Tuning a nanobody against a peptidase S24 domain protein

The target, a peptidase S24/S26A/S26B/S26C domain-containing protein from Micromonosporaceae: MTIPADQDPDDELALPEALVGHGTLFALTVRGDSMIGAAIRDGDIVVVRRQQTADSGDIVAALVDGETTVAGYRVRDGRAELVPRNPAYDAIPGEGAEILGKVVSVVRRI

The starting nanobody: QVQLQESGGGLVQAGGSLRLSCAASGSLSSNYTMGWYRQAPGKQREFVAISSPSLRIYAGSVKGRFTISRDNAKNTVYLQMNSLEPEDTAVYYCNVVQSGDDYWGQGTQVTVSA

Backbone model:
């Protein structure tokens, strides 16, 4: 008999209210290396505050072609782009991307 | 669509305990975050706890007193609330976030008397 992993209390953390703000939260596990320039690595967990908009310079979770991705957000001349923080990756036009929320914390298990 | 059914609220004396449950049904993805939020009269709704597949996160004011747990086979989240204080009095709402969408339960009243 096995116990589901999400019942293990060792995978717990507290965040101060000032960090998370108002709104609902969700968490995503990062896969790949597209954000290493922002010190976000494969296997990190990002905590996301759900919101539909972002400011230039934010790191966001966004839905692109049916898949959730984590990227920098940039607005230039009224046009949004999703910008990976790794020069091996191209910027993604913001047209057709849906902002799911702003990354408010990065959690890494050591 | 996702439907949420909450239970377990009630009246309890300070220092007591309650366990809230929230069962989710409908079109659930393989990866979603469930959680609890609360709203006291005249205040904004505030974060209490969330559970994702890999991490549980608490508001600082409840860490050590409240425990979130999740039964993935039943798509059900629990909030064990111990050492309750009058300041914990609020309507507690269950929430699911998946693919950027919020789903909310009806709320369950928790009242903690001095």
């Amino acid at each position: 008999m096995t116990i589901p992993a999400d019942q293990d209390p060792d995978d717990e953390l507290a965040l101060p209210e000032a960090l998370v703000g108002h709104g609902t939260l969700f968490a995503l596990t990062v896969r790949g290396d597209s954000m290493i320039g922002a010190a976000i690595r494969d296997g990190d967990i990002v905590v996301v505050r759900r919101q539909q908009t972002a400011d230039s310079g934010d790191i966001v979770a966004a839905l692109v072609d049916g898949e959730t991705t984590v990227a920098g957000y940039r607005v230039r001349d009224g046009r949004a782009e999703l910008v990976p923080r790794n020069p091996a990756y191209d910027a993604i036009p913001g047209e057709g991307a849906e902002i799911l929320g702003k990354v408010v914390s990065v959690v890494r298990r050591i | 669509q996702v439907q949420l059914q909450e239970s377990g609220g009630g009246l309890v004396q300070a220092g007591g305990s309650l366990r809230l449950s929230c069962a989710a049904s409908g079109s659930l993805s393989s990866n979603y975050t469930m959680g609890w939020y609360r709203q006291a009269p005249g205040k904004q709704r505030e974060f209490v706890a969330i559970s994702s597949p890999s991490l549980r996160i608490y508001a600082g004011s409840v860490k050590g007193r409240f425990t979130i747990s999740r039964d993935n086979a039943k798509n059900t989240v629990y909030l064990q609330m111990n050492s309750l204080e009058p300041e914990d009095t609020a309507v507690y709402y269950c929430n699911v976030v998946q693919s950027g969408d919020d789903y909310w339960g009806q709320g369950t009243q928790v009242t903690v008397s001095a």

The site had three parts. The nanobody's CDR2 paired backbone to backbone with the target strand from Asp11 to Leu15, beside a hydrophobic patch formed by Leu13, Ile45, Val47 and Val107. Framework residues and CDR1 covered the target from Val20 to Ala27, and CDR3 reached its Arg50. Numbering runs sequentially along each chain, without an antibody scheme.

All structures and binding effects here are model predictions, not experimental results. Each mutant was built on and compared with the parent, the best design up to that point.

1. Asp102Tyr replaced a CDR3 aspartate that hydrogen-bonded to the target's Thr24 and formed a salt bridge with its Arg50. The predicted effect was strongly negative, and no reliable pose emerged. A bulky, neutral ring probably suited this polar spot poorly.

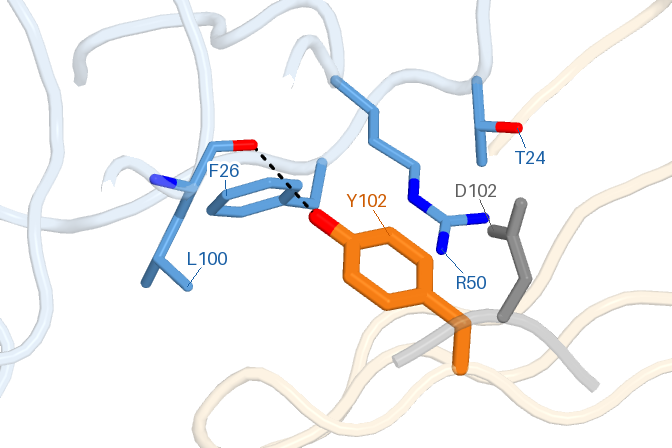
Asp102Tyr near target Thr24 and Arg50, with the old side chain gray, the new one orange and target residues blue. Dashes in these pictures mark polar contacts in a single prediction; the text follows the consensus of the predictions, so the two can differ.

2. Leu55Arg + Ile57Val changed two CDR2 residues that rested on the target's hydrophobic patch and shared its Leu13. The mutant ranked far worse and could not be placed with confidence. Putting a charge against that patch may have been costly, as may shortening the neighboring side chain.

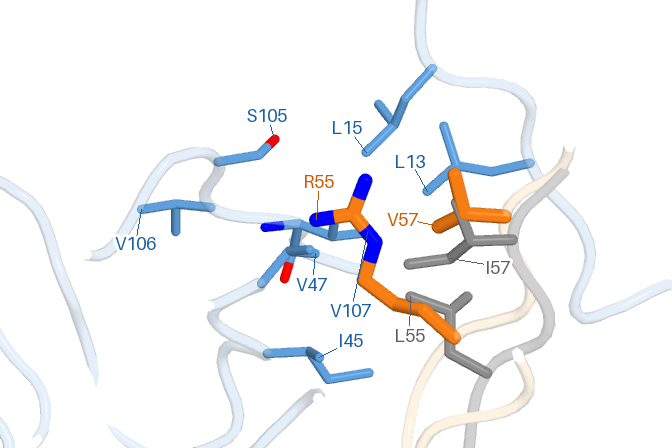
Leu55Arg + Ile57Val laid onto the parent's pose, with target Leu13, Leu15, Ile45 and Val107.

3. Leu55Trp + Asp102Thr altered the leucine touching target Asp11, Leu13, Ile45 and Val107, along with Arg50's salt-bridge partner. The pair was predicted to be harmless but no improvement. Tryptophan kept the leucine's contacts and added target Glu12, while threonine held only a hydrogen bond to Arg50. Either both were tolerated, or a gain offset a loss.

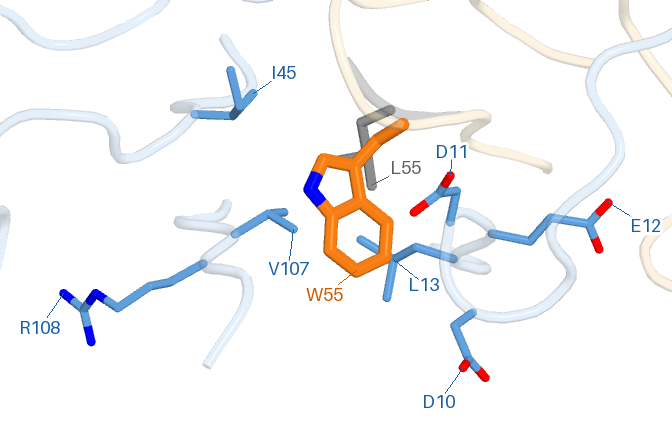
Leu55Trp with target Asp11, Glu12, Leu13, Ile45 and Val107.

4. Arg56Tyr + Asn95Thr replaced an arginine whose backbone paired with target Asp11 and Leu13, and an asparagine lying against target Thr24. By the model, this mutant was less likely to bind. Tyrosine kept the pairing and reached target Asp6 and Gln7, but threonine made no lasting contact, and the nanobody's Thr33 lost its hydrogen bond to target Ala27. Removing a positive charge beside an acidic stretch may also have hurt.

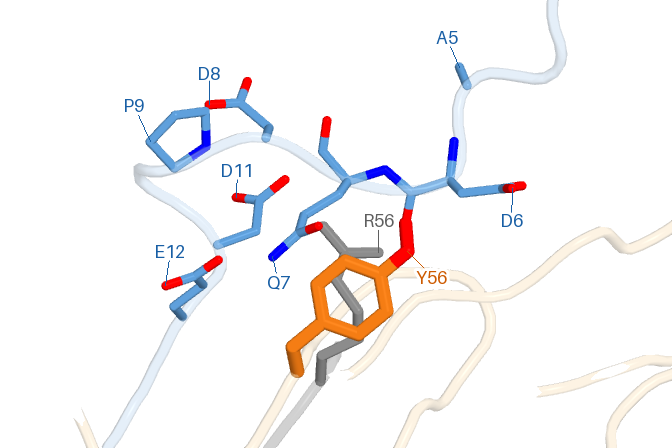
Arg56Tyr with target Asp6, Gln7, Asp11 and Glu12.

5. Thr33Tyr enlarged a CDR1 residue that sat against the target's Phe26 and hydrogen-bonded to its Ala27 backbone. This was predicted to weaken binding greatly, leaving no dependable pose. The ring was probably too large for a spot so close to the target's main chain.

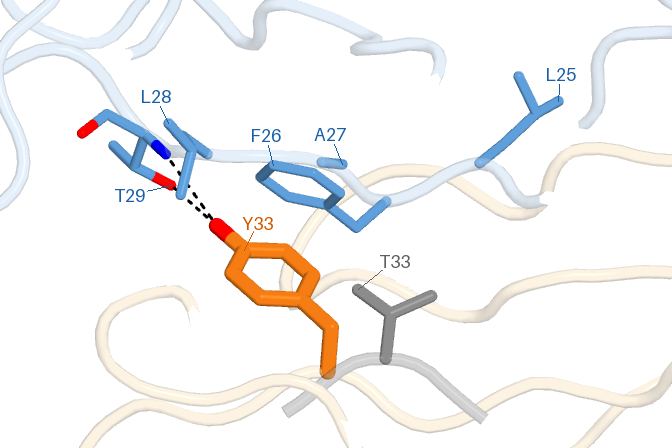
Thr33Tyr with target Phe26, Ala27 and Thr29.

6. Arg56His + Asn95Tyr revisited the strand-pairing arginine, which also touched target Glu12, and the asparagine on target Thr24. The predicted effect was very negative, and the model found no convincing complex. Lost charge at 56 or crowding at 95 could each have been responsible.

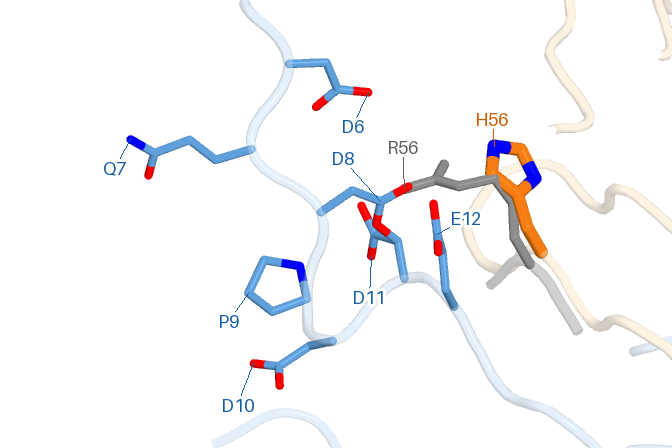
Arg56His beside target Asp10, Asp11 and Glu12.

7. Ala59Ile extended a CDR2 residue that only grazed the target's Leu15. The mutant ranked level with the parent. Isoleucine reached target Glu17, but a hydrocarbon side chain probably gained little from a charged neighbor.

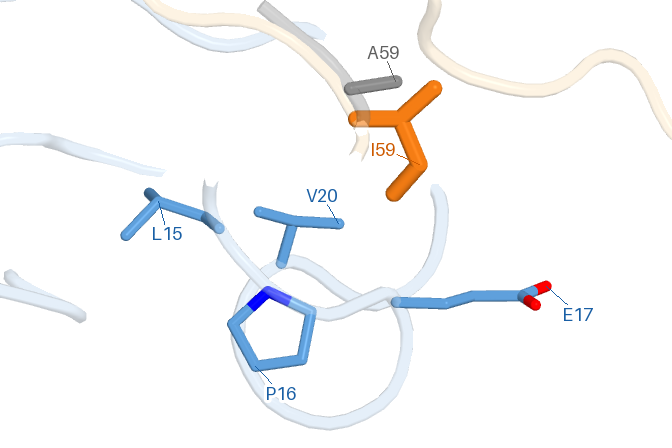
Ala59Ile with target Leu15, Glu17 and Val20.

8. Ser52Ala + Leu55Ile changed a serine that brushed target Ala27 and the leucine on the hydrophobic patch. The pair was predicted to be helpful, and this mutant became the parent. Both residues kept the same partners, so the contacts did not explain the gain. A subtly better fit was possible at either position.

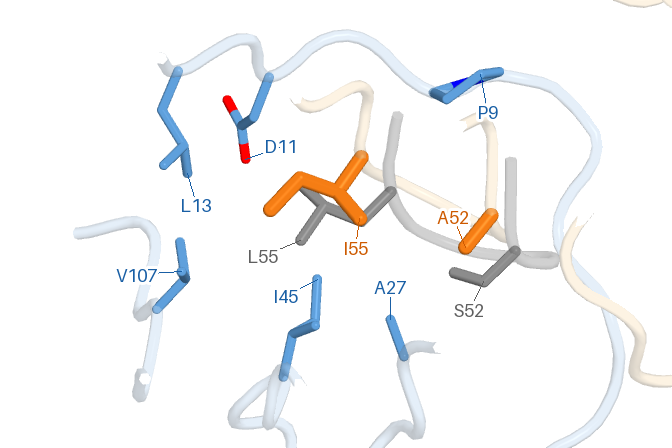
Ser52Ala + Leu55Ile with target Leu13, Ala27, Ile45 and Val107.

9. Ser54Lys + Asp101Val replaced two residues in faint contact, the serine with target Asp8, Asp10, Asp11 and Ile45, and the aspartate with target Arg50. The mutant ranked better, and both mutations were carried forward. Lys54 added a backbone hydrogen bond to target Asp11, while Val101 stayed marginal. Longer strand pairing could have helped, as could a more positive nanobody facing an acidic segment.

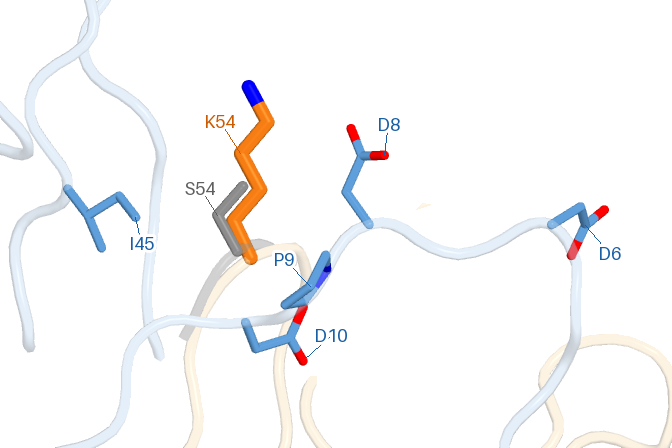
Ser54Lys among target Asp6, Asp8, Asp10 and Ile45.

10. Thr33Asp + Gly100Val changed the threonine on target Phe26 and Ala27, and a CDR3 glycine whose backbone bonded to target Arg50. The predicted effect was negative. Aspartate kept the Ala27 bond but left Phe26, and valine traded the Arg50 bond for contact with the target's Leu100. The new packing apparently did not repay the losses.

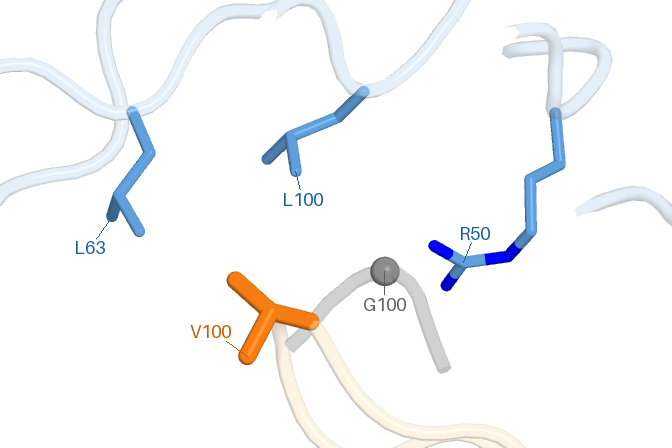
Gly100Val with target Arg50, Leu63 and Leu100.

11. Thr33Val + Asp102Glu made conservative changes to the same threonine and to the aspartate bridging target Thr24 and Arg50. Together they were predicted to weaken binding. Glutamate preserved the hydrogen bond and salt bridge, though it no longer packed against Thr24. Valine stayed on target Phe26 but lacked a hydroxyl to bond with Ala27, a plausible but unisolated cause.

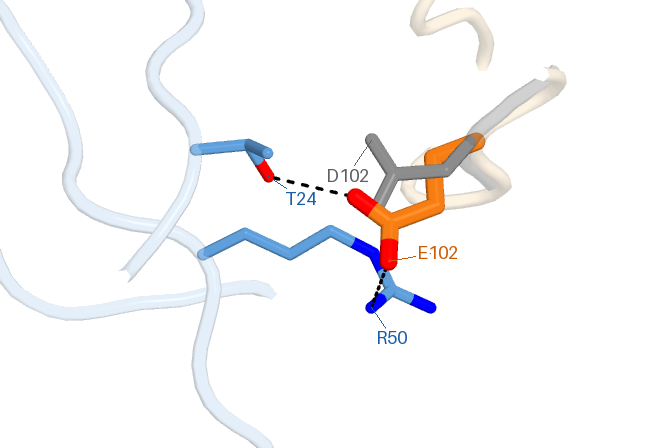
Asp102Glu with target Thr24 and Arg50.

12. Tyr58Trp enlarged a CDR2 residue that lay on target Glu12 and paired with the backbone of target Leu13 and Leu15. The model judged this mutant far less likely to bind. The pose shifted, with tryptophan pairing to Leu15 and Glu17 instead, and the framework lost target His22 and Val20. The larger ring seemed to push the strands two residues out of register.

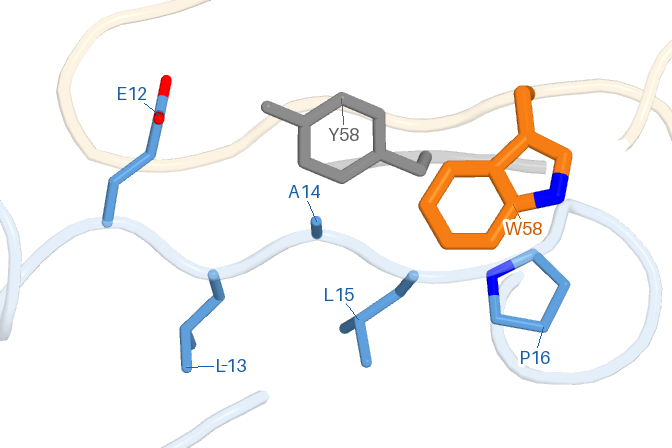
Tyr58Trp along the target from Glu12 to Pro16.

13. Thr33Pro + Asp102Tyr replaced the hydrogen-bonding partners of target Ala27 and Thr24. The pair was predicted to be very harmful and gave no trustworthy pose. Asp102Tyr had done that alone in an earlier parent, so proline's share was unclear.

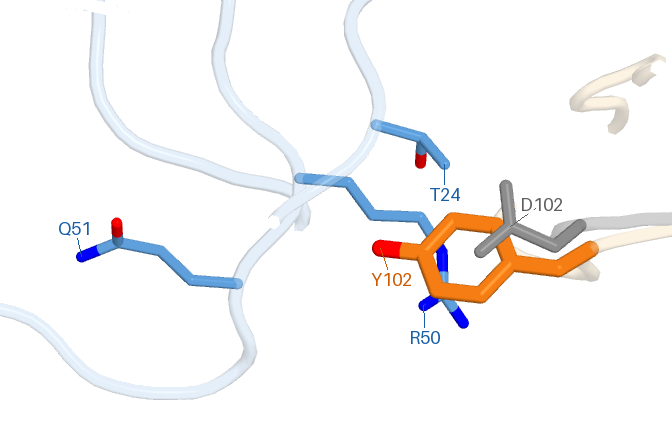
Asp102Tyr laid onto the parent's pose, with target Thr24, Arg50 and Gln51.

14. Ser30Arg changed a CDR1 residue with no consistent target contact. The predicted effect was neutral. Arginine found no partner either, suggesting that positive charge did little away from the interface.

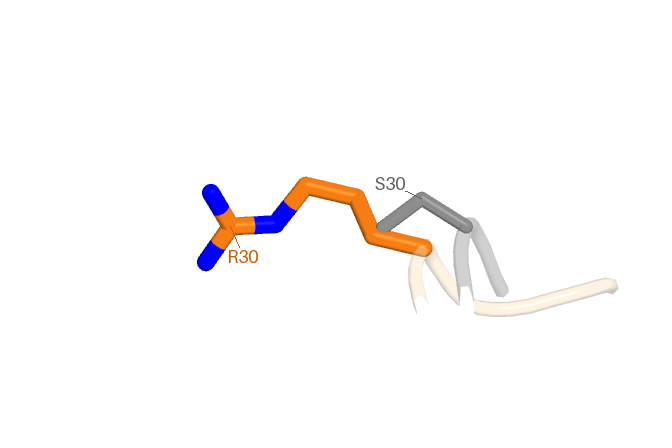
Ser30Arg, with no target residue close enough to draw.

15. Lys54Ser + Val97Arg reverted the lysine paired with target Asp11 and replaced a CDR3 valine resting on target Phe26 and Arg50. The mutant ranked far worse. It adopted a different pose, where Arg97 formed a salt bridge with target Glu98 and Ser54 merely skimmed target Gln7. A long cation probably fitted badly beside Arg50, though the reversion may have contributed.

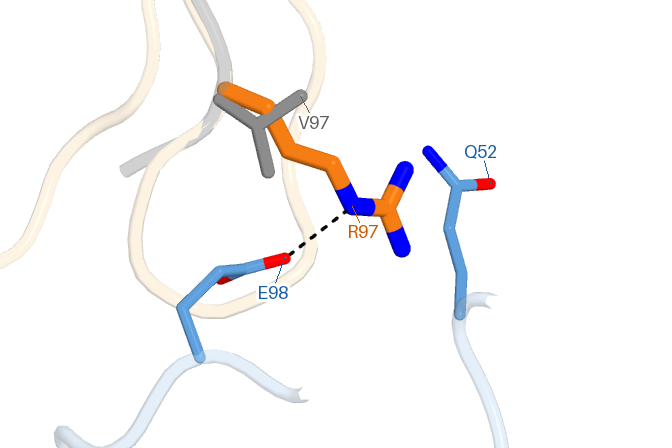
Val97Arg with target Gln52 and Glu98, the parent laid onto the new pose.

16. Val97Phe changed only that valine on target Phe26 and Arg50. It was predicted to weaken binding sharply. Phenylalanine kept both partners, but the nanobody shifted, and its Tyr37 and Gln44 lost their hydrogen bonds to target Leu25 and His22. The space apparently could not take a ring without displacing the framework.

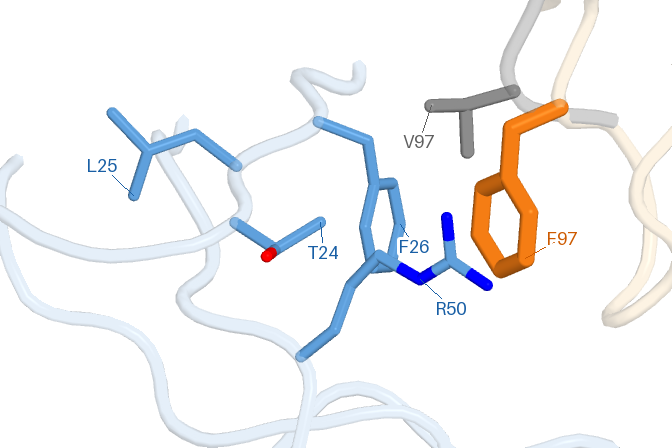
Val97Phe with target Thr24, Leu25, Phe26 and Arg50.

17. Ile55His replaced the isoleucine touching target Leu13, Ile45 and Val107. The predicted effect was positive, making this the new parent. Histidine kept Leu13 and Val107, while the nanobody's Pro53 took over Ile45, its Lys63 gained target Glu12 and its Ile57 left target Val47. A flat, partly polar ring may have suited the border between the hydrophobic patch and the acidic strand.

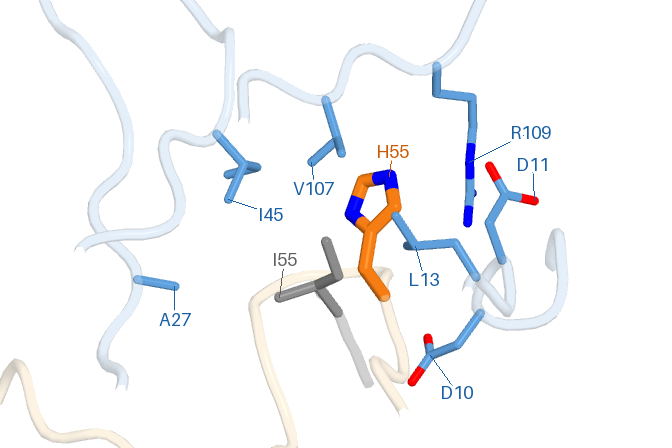
Ile55His with target Asp11, Leu13, Ile45 and Val107.

18. Thr33Ser + Val97Asn changed two residues that both leaned on the target's Phe26. By the model, binding became much less likely. Asparagine still touched Phe26, but serine lost it and hardly reached target Ala27. The nanobody's His55 also left target Leu13, and its Gly100 lost the bond to target Arg50. Thinning the hydrophobic cover over Phe26 may have loosened the wider interface.

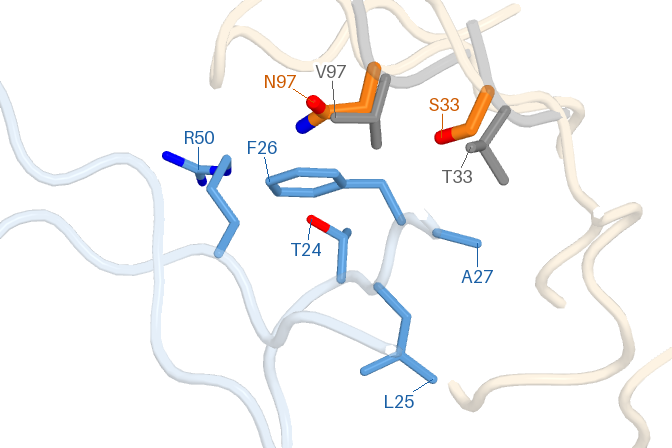
Thr33Ser + Val97Asn with target Phe26, Ala27 and Arg50.

The best design was mutant 17, carrying Ser52Ala + Ser54Lys + Ile55His + Asp101Val, with position 55 having passed from leucine through isoleucine. It ranked far better than the start, and its interface was modelled with confidence.

Its sequence: QVQLQESGGGLVQAGGSLRLSCAASGSLSSNYTMGWYRQAPGKQREFVAISAPKHRIYAGSVKGRFTISRDNAKNTVYLQMNSLEPEDTAVYYCNVVQSGVDYWGQGTQVTVSA

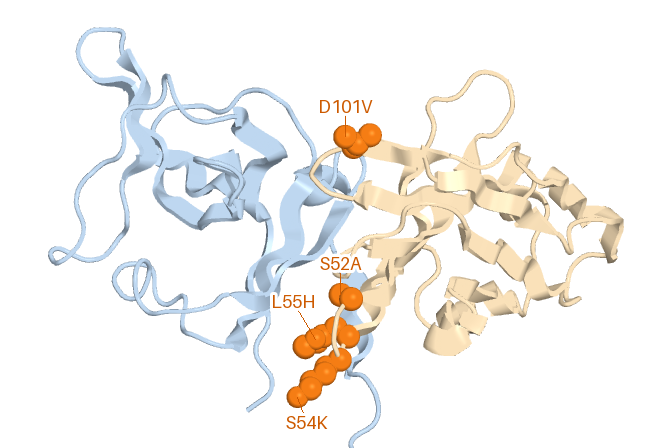
The final complex, with the target pale blue, the nanobody pale orange and side chains that differ from the start as orange spheres.

The predictions favored a binder that paired in register with the target's Asp11 to Leu15, using the backbones of Lys54, Arg56 and Tyr58. Positive side chains appeared to suit this acidic stretch, and Arg56 ended in a salt bridge with target Asp10. Position 55 accepted several uncharged side chains over target Leu13 and Val107, with histidine best and Ile57 packing alongside.

Around the target's Phe26, the model preferred compact, branched residues: Thr33, which also bonded to the Ala27 backbone, and Val97. At target Thr24 and Arg50 it favored Asp102, supported by the backbone of Gly100, although one mutant without the salt bridge held level. The framework's Tyr37, Gln44, Phe47 and Trp104 covered the target from Val20 to Leu25 but were never varied.

The clearest things to avoid were aromatic rings at nanobody positions 33, 97 and 102, and tryptophan at 58. Arginine at 55 or 97 was also suspect, though each was tried only alongside another mutation.